Engineer: The target is YunG, an uncharacterized Bacillus subtilis protein: MEHVKYILKQSWSRHSSSKWTEECPSCGQCGVTALVIQDHFGGTIFKTRVDESWHFYNSINGVVYDFTSEQFQAPIEYQHIPSSREEAFLDTNEEQYQHLREAFSRHMNSISEET

The starting antibody Fv is: VH: QVQLVQSGAEVKKPGSSVKVSCKASGYNILTHHIEWVRQAPGQGLEWMGIIIPIFDNADYNQRFKGRVTITADESTSTAYMELSSLRSEDTAVYYCARNRPNGVGYFGLWGQGTLVTVSS VL: DIVMTQTPLSLSVTPGQPASISCRSSQSLDDGGGANSLHWYLQKPGQSPQLLIYEVSNRDSGVPDRFSGSGSGTDFTLKISRVEAEDVGVYYCMQSIDQKTTFGQGTKLEIK

Modelled complex:
């Protein structure tokens, strides 16, 4: 859990979301992050309503993970509504997705270099 | 020399438990998923379950539900499979295998296997 | 569960002759992304299984080019263009479309 949060924080940038800042690296990243996490770990994509927008997150082996929850100032309500890669992709684009996917893979591989 | 090194053969009585270890040597266990597969004498391969070590998150074949527990220890780079309430039909070679890089799919690296014999 | 059916279950081949092994799944293995979730393993006598072909047709590193895989949907084939003595063992297909992995029954290859 904490390893993946660290890797994501290293991988998020303005190239994976235009809302990225040093103070909020997870801002605007929920759709693209849900896609990349599913690529690496499988599982399903869930969604919940936050204000006027959909918020995307992951379920892996029946356990719910929201890696971009730190973008919210207060706890949100998780409805666990099934979603899809197609819906999550509407929240991003091919360039942003490929950028995060490559950055995440690079930082994942660097774990083995620390040993 | 990236390899998966398993613990040695075991002989067990019915009703007991066995815990097989699978050490990731030459790489960090957190970077790949680990699968467990068994093979009874003269039989085919049977998938038992998966561990995602970086999440410490496992899933199991329903045929073993309630009897199998799969875990990983980051500090020793080792995965474990524990099978409880052993029966004679659990006599098999137990393999760990490493999934493909950066995802789930094919099993590119296999341990040497651990023979578990269940007899009275 | 997706059932994987191999034919034949046993094969006896003269060295230098071709061999063909069929694998059929109870459900389509097309995952919508163009990657097929069907893989082949060889287990030589007394050894662990080893990856032979991944994602239908890709040879693993070090696998001779006399091995080839093909197929789609529910029907898949492993071919050996010229069987050699070192090819003896049991061949398994495996599906990975939904993480609930299943193997075929195995095909034992022997030399005549």
């Amino acid at each position: 859990m904490e390893h993946v949060k660290y890797i994501l924080k290293q991988s998020w940038s303005r190239h994976s979301s235009s809302k990225w800042t040093e103070e909020c690296p997870s801002c605007g990243q929920c759709g693209v992050t849900a896609l990349v996490i599913q690529d690496h770990f499988g599982g399903t994509i869930f969604k919940t309503r936050v204000d006027e927008s959909w918020h995307f997150y992951n379920s892996i082996n029946g356990v719910v993970y929201d890696f971009t929850s730190e973008q919210f100032q207060a706890p949100i309500e998780y409805q666990h509504i099934p979603s899809s890669r197609e819906e999550a992709f509407l929240d991003t684009n091919e360039e942003q997705y490929q950028h995060l996917r490559e950055a995440f893979s690079r930082h994942m591989n660097s774990i083995s270099e620390e040993t | 020399q990236v390899q998966l090194v398993q613990s040695g053969a075991e002989v067990k009585k019915p009703g007991s438990s066995v815990k097989v270890s699978c050490k990731a040597s030459g790489y960090n266990i957190l970077t790949h998923h680990i699968e467990w597969v068994r093979q009874a004498p003269g039989q085919g391969l049977e998938w038992m379950g998966i561990i995602i070590p970086i999440f410490d998150n496992a899933d199991y074949n329903q045929r073993f539900k309630g009897r199998v527990t799969i875990t990983a220890d980051e500090s020793t780079s080792t995965a474990y499979m524990e099978l409880s309430s052993l029966r004679s039909e659990d006599t098999a070679v137990y393999y760990c295998a490493r999934n493909r890089p950066n995802g789930v799919g094919y099993f590119g690296l296999w341990g040497q296997g651990t023979l578990v014999t269940v007899s009275s | 569960d997706i059932v994987m059916t191999q034919t034949p279950l046993s094969l006896s081949v003269t060295p230098g002759q071709p061999a063909s092994i069929s694998c059929r799944s109870s459900q389509s293995l097309d995952d919508g992304g163009g990657a097929n979730s069907l893989h082949w393993y060889l287990q030589k006598p007394g050894q662990s299984p080893q990856l032979l072909i991944y994602e239908v047709s890709n040879r693993d590193s070090g696998v001779p080019d006399r091995f080839s895989g093909s197929g789609s949907g529910t029907d898949f084939t492993l071919k050996i263009s010229r069987v050699e003595a070192e090819d003896v063992g049991v061949y398994y297909c495996m599906q990975s479309i939904d993480q609930k992995t299943t193997f075929g029954q195995g095909t034992k290859l022997e030399i005549k």

How does it sit?

Analyst: All structures and binding verdicts here come from computation, not experiment. Numbering is sequential along each chain; antibody residues carry VH or VL, and unprefixed residues are the target's.

In CDR-H2, VH I54 and VH F55 cover a hydrophobic patch around V4 and F41, while VH N57 hydrogen-bonds to N61, Y65 and the I60 backbone. CDR-H1 rests against the helix bearing I111, and CDR-H3 touches H40.

Engineer: What about N to L at VH position 28 with Q to Y at VL position 99?

Analyst: VH N28 lies against I111 and T115; VL Q99 grazes F41, G42 and N61. The predicted effect is negative. Leucine meets I111 and E114, and tyrosine hydrogen-bonds to N61, so the contacts don't explain the loss.

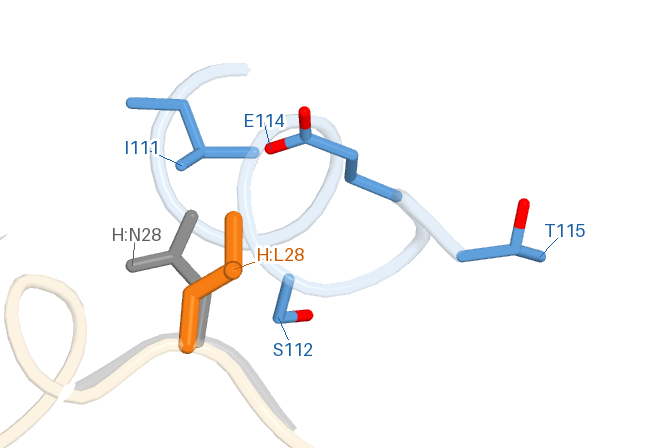
N to L at VH position 28 near I111, E114 and T115, with the old side chain gray, the new orange and the target blue. In every panel, a dashed line is a polar contact in that particular model; the text goes by what most predictions agree on, which may be fewer bonds.

Engineer: And N to H at VH position 28, G to Q at VH position 105, and Q to N at VL position 99?

Analyst: VH G105 has no steady contact; the others sit as before. This candidate is predicted to improve binding and becomes the parent sequence. Histidine keeps I111 and T115, glutamine finds no steady partner, and VL N99 hydrogen-bonds to N61. The shorter amide may fit better there, though no mutation is isolated.

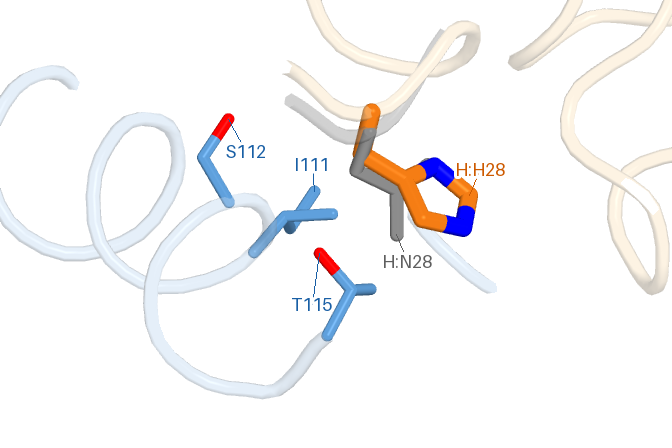
N to H at VH position 28, beside I111, S112 and T115.

Engineer: N to S at VH position 102 with G to P at VH position 103?

Analyst: Both old residues brush D39, the glycine also H40. The predicted effect is neutral, so the parent sequence stays. Serine's backbone bonds to that of D39, and proline rests on D39, but lost hydrogen bonds to N61 and H3 may offset this.

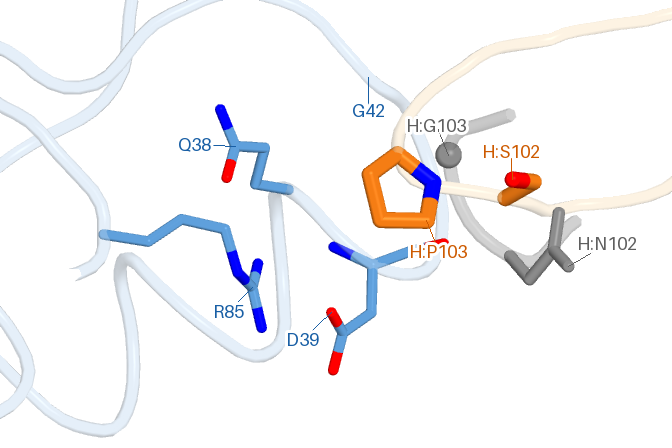
N to S at VH position 102 and G to P at VH position 103 near D39, with the old binder overlaid on the new pose.

Engineer: T to M at VH position 31, N to K at VH position 102, and N to I at VL position 99?

Analyst: Those residues respectively touch I111, graze D39 and hydrogen-bond to N61. The calculation strongly disfavors this candidate. It has no reliable placement, so the cause is unclear, though isoleucine cannot form the amide's hydrogen bond.

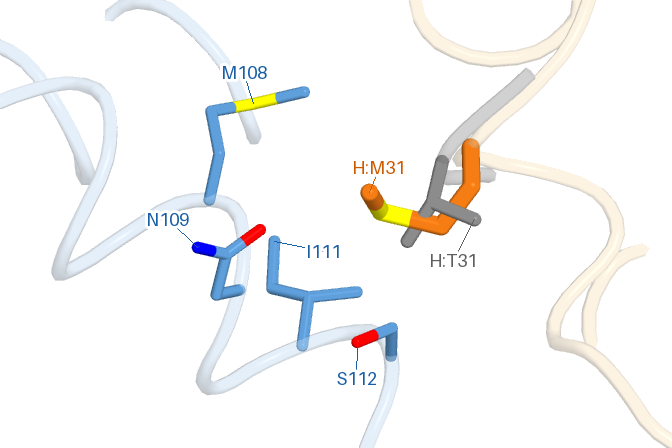
T to M at VH position 31, with M108, I111 and S112.

Engineer: In VH, H to N at position 28, T to I at position 31, and I to L at position 34?

Analyst: Histidine contacts I111 and T115, threonine I111, and VH I34 nothing steadily. The set is computed to be slightly unfavorable. Asparagine bonds to the I111 backbone and VH I31 reaches M108, but VH I54 loses M108, suggesting that packing is merely traded.

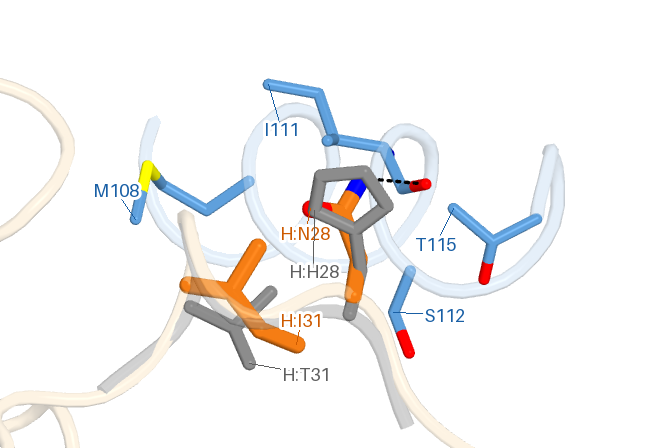
H to N at VH position 28 and T to I at VH position 31, near M108, I111 and T115.

Engineer: T to Y at VH position 31 with N to Q at VH position 102?

Analyst: Threonine touches I111, and asparagine skims D39. The calculation shows little change. Tyrosine adds M108 and S112, and glutamine bonds to the F41 and G42 backbones. However, VH H28 and VH L30 lose I111, perhaps cancelling the gains.

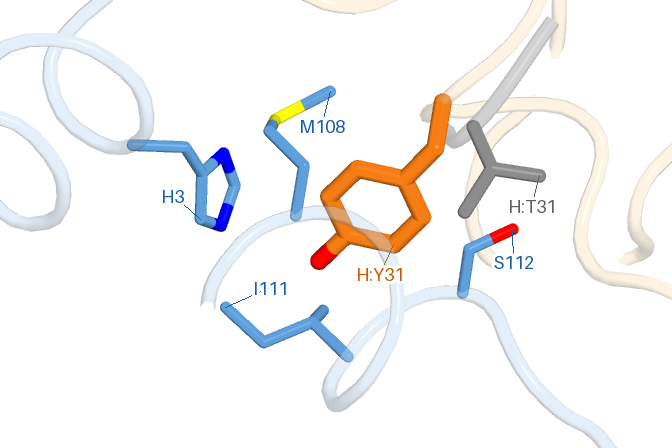
T to Y at VH position 31, among H3, M108, I111 and S112.

Engineer: H to N at VH position 33 with N to S at VH position 102?

Analyst: Histidine leans on F41, and asparagine skims D39. The predicted effect is positive, and both mutations enter the parent sequence. VH N33 hydrogen-bonds to the F41 backbone, while serine only brushes D39 and H40. A small amide reaching the backbone is a plausible cause, but it isn't isolated.

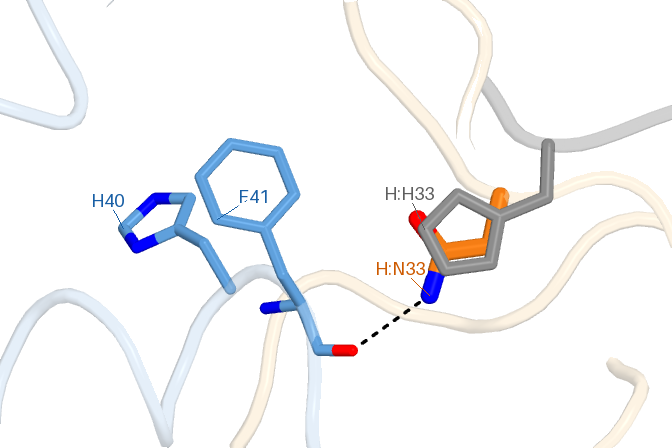
H to N at VH position 33, beside H40 and F41.

Engineer: A to P at VH position 58, N to S at VH position 99, and D to V at VL position 31?

Analyst: Alanine grazes N61, asparagine grazes H40, and aspartate has no steady partner. The combination is predicted to be very harmful. Of the replacements, only proline even brushes the target, and VH H28 loses S112. Proline might strain CDR-H2, but the contacts don't explain so large a drop.

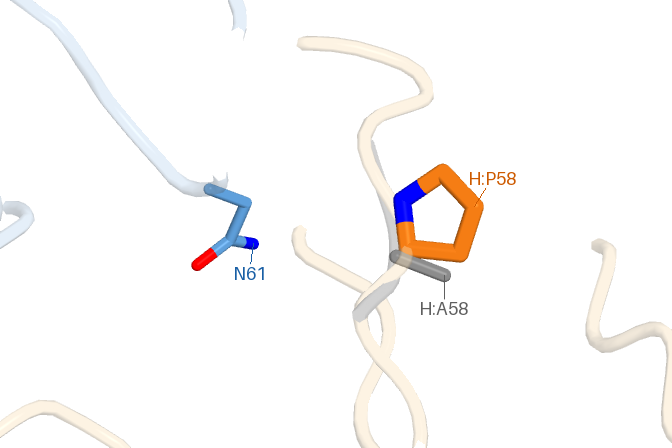
A to P at VH position 58, near N61.

Engineer: T to I at VH position 31 with G to I at VH position 103?

Analyst: Threonine rests on I111, and glycine skims D39. The pair is computed to be neutral. VH I31 meets N109 and its backbone bonds to H40, while VH I103 stays marginal. CDR-H2 loses contacts with M1 and I60, possibly balancing the gains.

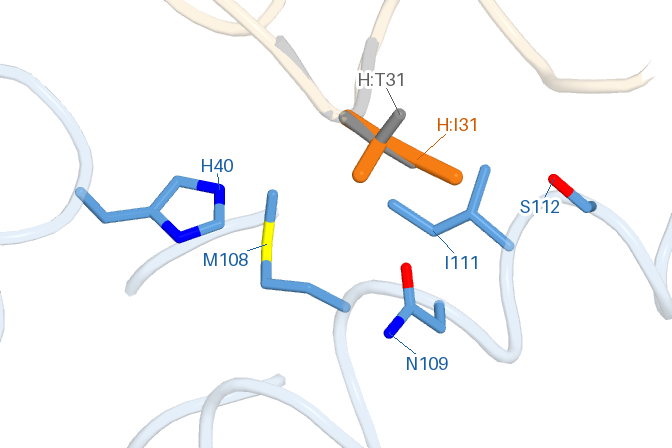
T to I at VH position 31, with H40, N109 and I111.

Engineer: L to E at VH position 30 with S to Y at VH position 102?

Analyst: Leucine touches I111; serine brushes D39 and H40. These are predicted to be harmless, without benefit. Glutamate hydrogen-bonds to H3, and tyrosine reaches R101 and bonds to S105 and the D39 backbone. Such polar bonds may only repay the cost of shedding water.

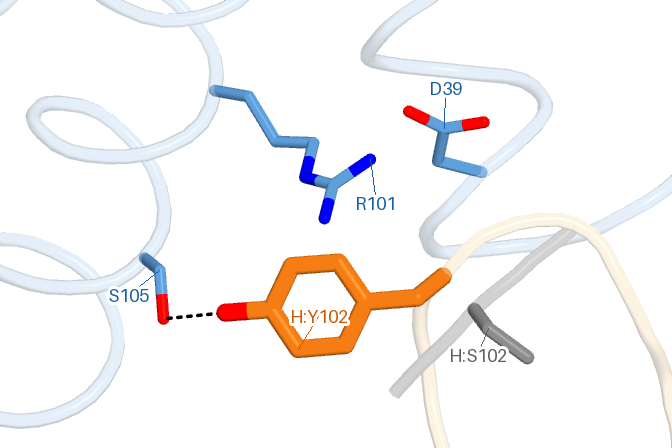
S to Y at VH position 102, with D39, R101 and S105.

Engineer: I to S at VH position 50 with G to L at VH position 103?

Analyst: The originals lightly touch N61 and D39, respectively. The predicted effect is probably negative. Leucine reaches Q38 and R85, but VH N33 and VL N99 lose their bonds to the F41 backbone, and VL N99 its bond to N61. The smaller serine may leave them less supported.

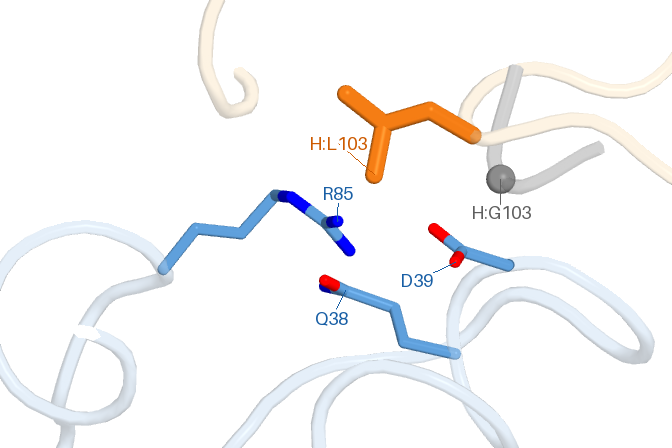
G to L at VH position 103, near Q38, D39 and R85.

Engineer: H to N at VH position 28 with I to L at VH position 52?

Analyst: Histidine contacts I111 and S112, and isoleucine F41. This candidate is predicted to impair binding. Asparagine adds a bond to T115 and leucine adds I60, yet VH N33 loses its F41 bond. Leucine's different branching may disturb that neighbor.

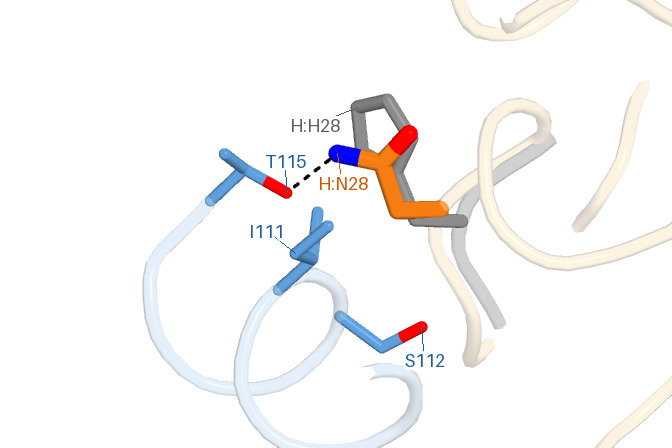
H to N at VH position 28, with I111, S112 and T115.

Engineer: In VH, H to I at position 28, I to H at position 50, and Q to W at position 105?

Analyst: Histidine lies on I111 and S112, isoleucine grazes N61, and glutamine skims D39 through G42. The calculation disfavors the set. VH I28 shifts toward E114, VH H50 bonds to N61, and tryptophan covers F41 and G42. The bulk may crowd VH N33 and VL N99, which lose their respective bonds to F41 and N61.

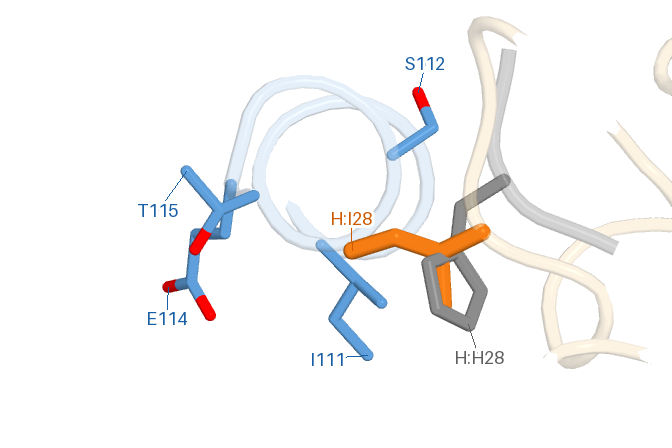
H to I at VH position 28, near S112, E114 and T115.

Engineer: D to Y at VH position 59 with S to L at VH position 102?

Analyst: Aspartate sits against N61; serine brushes D39 and H40. The pair is computed to be unfavorable. Tyrosine keeps N61, leucine meets H40 and S105, and VH N33 loses its F41 bond. A large ring may suit the polar N61 site poorly.

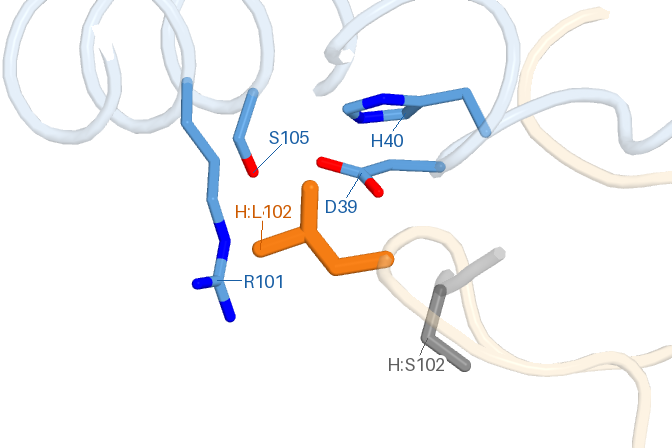
S to L at VH position 102, near H40 and S105.

Engineer: Y to L at VH position 27, again with S to L at VH position 102?

Analyst: Tyrosine just reaches S112, and serine sits as before. The predicted effect is neutral, and neither leucine makes firm contact. This points toward the tyrosine at VH position 59 as the previous candidate's problem. VH N33 loses its F41 bond here too, so that loss need not be costly.

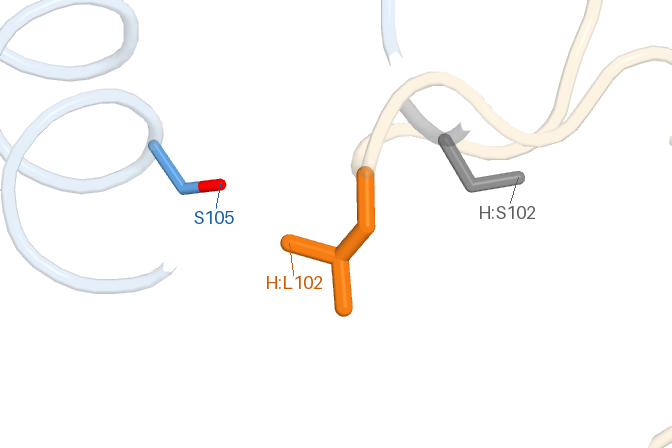
S to L at VH position 102 near S105, with the old binder overlaid on the new pose.

Engineer: I to V at VH position 52 with G to P at VH position 103?

Analyst: Isoleucine contacts F41, and glycine skims D39. This candidate is favored by the calculation and becomes the parent sequence. Both contacts persist, and VH N99 gains a bond to the H40 backbone. Valine may ease the fit while proline steadies CDR-H3, although proline was part of a neutral pair earlier, and neither can be credited alone.

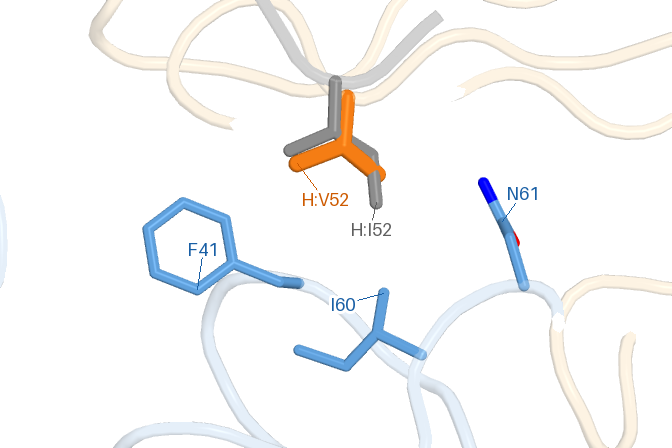
I to V at VH position 52, with F41, I60 and N61.

Engineer: H to T at VH position 28 with S to T at VH position 102?

Analyst: Histidine spans I111, S112 and T115; serine grazes D39. The mutations are predicted to be slightly harmful. VH T102 stays marginal, while VH T28 loses T115 and the S112 bond. Thinner packing along that helix may outweigh a new salt bridge between VL D31 and R85.

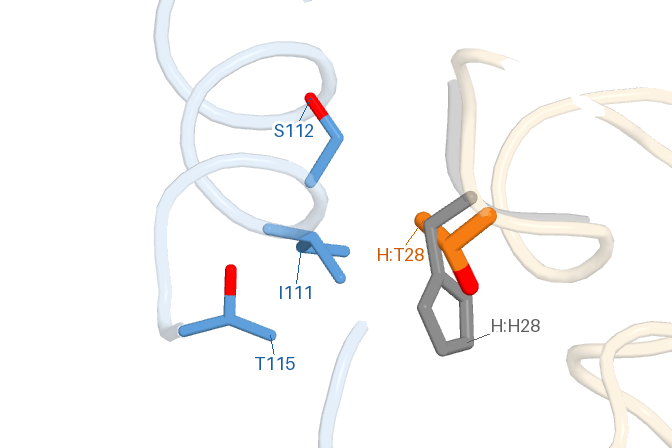
H to T at VH position 28, beside I111, S112 and T115.

Engineer: H to N at VH position 28 with Q to L at VH position 105?

Analyst: Histidine sits as before; glutamine now bonds to the D39 backbone and touches G42. Predicted binding is about unchanged. Asparagine keeps I111 and the backbone bond to S112, while leucine has no steady contact, suggesting that neither old side chain is essential.

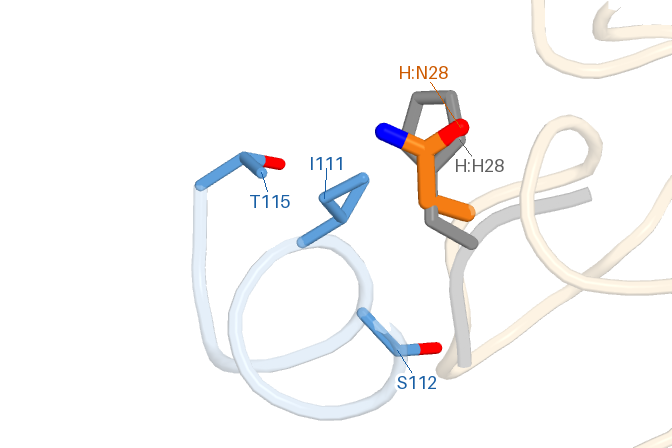
H to N at VH position 28, near I111, S112 and T115.

Engineer: Y to Q at VH position 27 with G to Y at VL position 32?

Analyst: The originals graze S112 and E86, respectively. The calculation has no real preference. Glutamine stays marginal and the new tyrosine meets Q38, perhaps offset by VH N57 losing its N61 bond.

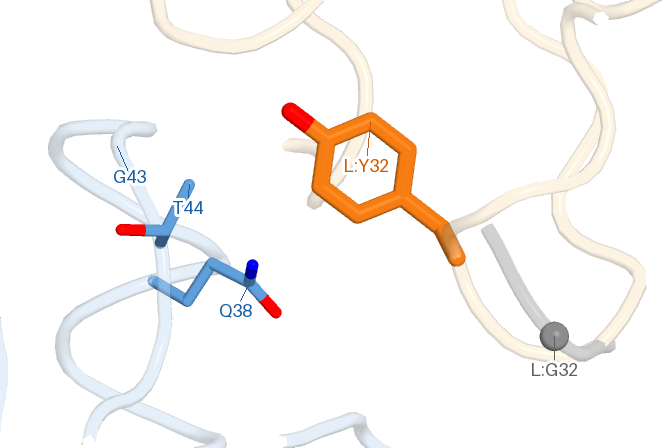
G to Y at VL position 32 near Q38, G43 and T44, with the old binder overlaid on the new pose.

Engineer: Which design comes out best?

Analyst: The last parent sequence: VH: QVQLVQSGAEVKKPGSSVKVSCKASGYHILTHNIEWVRQAPGQGLEWMGIIVPIFDNADYNQRFKGRVTITADESTSTAYMELSSLRSEDTAVYYCARNRPSPVQYFGLWGQGTLVTVSS VL: DIVMTQTPLSLSVTPGQPASISCRSSQSLDDGGGANSLHWYLQKPGQSPQLLIYEVSNRDSGVPDRFSGSGSGTDFTLKISRVEAEDVGVYYCMQSIDNKTTFGQGTKLEIK

It carries VH H28, VH N33, VH V52, VH S102, VH P103, VH Q105 and VL N99. Its predicted binding is far better than the starting design's, with a confidently modelled interface.

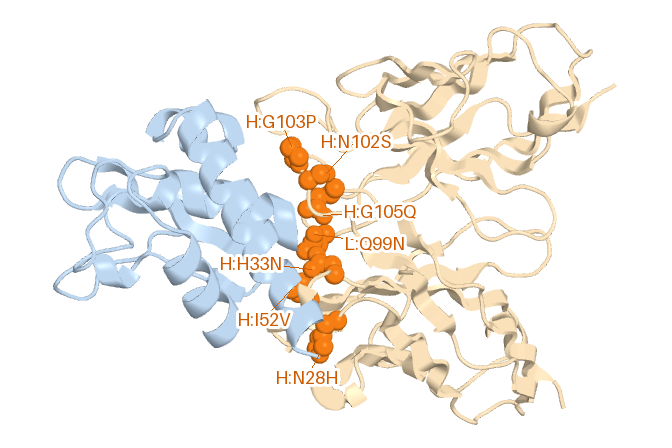
The final complex, with the target pale blue, the binder pale orange and the mutated side chains as orange spheres.

Engineer: What does this target want from a binder?

Analyst: The predictions favor a hydrophobic center on F41, with compact valine at VH position 52 beside VH I54 and VH F55. Those two and VH N57 are never mutated, so their importance is inferred from contacts. Around that center, the favored design uses short amides: VH N33, VH N57, VH N99 and VL N99 hydrogen-bond to the target backbone or N61. Histidine at VH position 28 suits the I111 helix, though asparagine can be tolerated, and VH position 102 accepts varied side chains.

The predictions argue against combinations that put bulky or hydrophobic residues at VL position 99, tyrosine at VH position 59, leucine at VH position 52 or proline at VH position 58, and probably those replacing VH I50. Extra contacts at the rim seldom bring a predicted gain.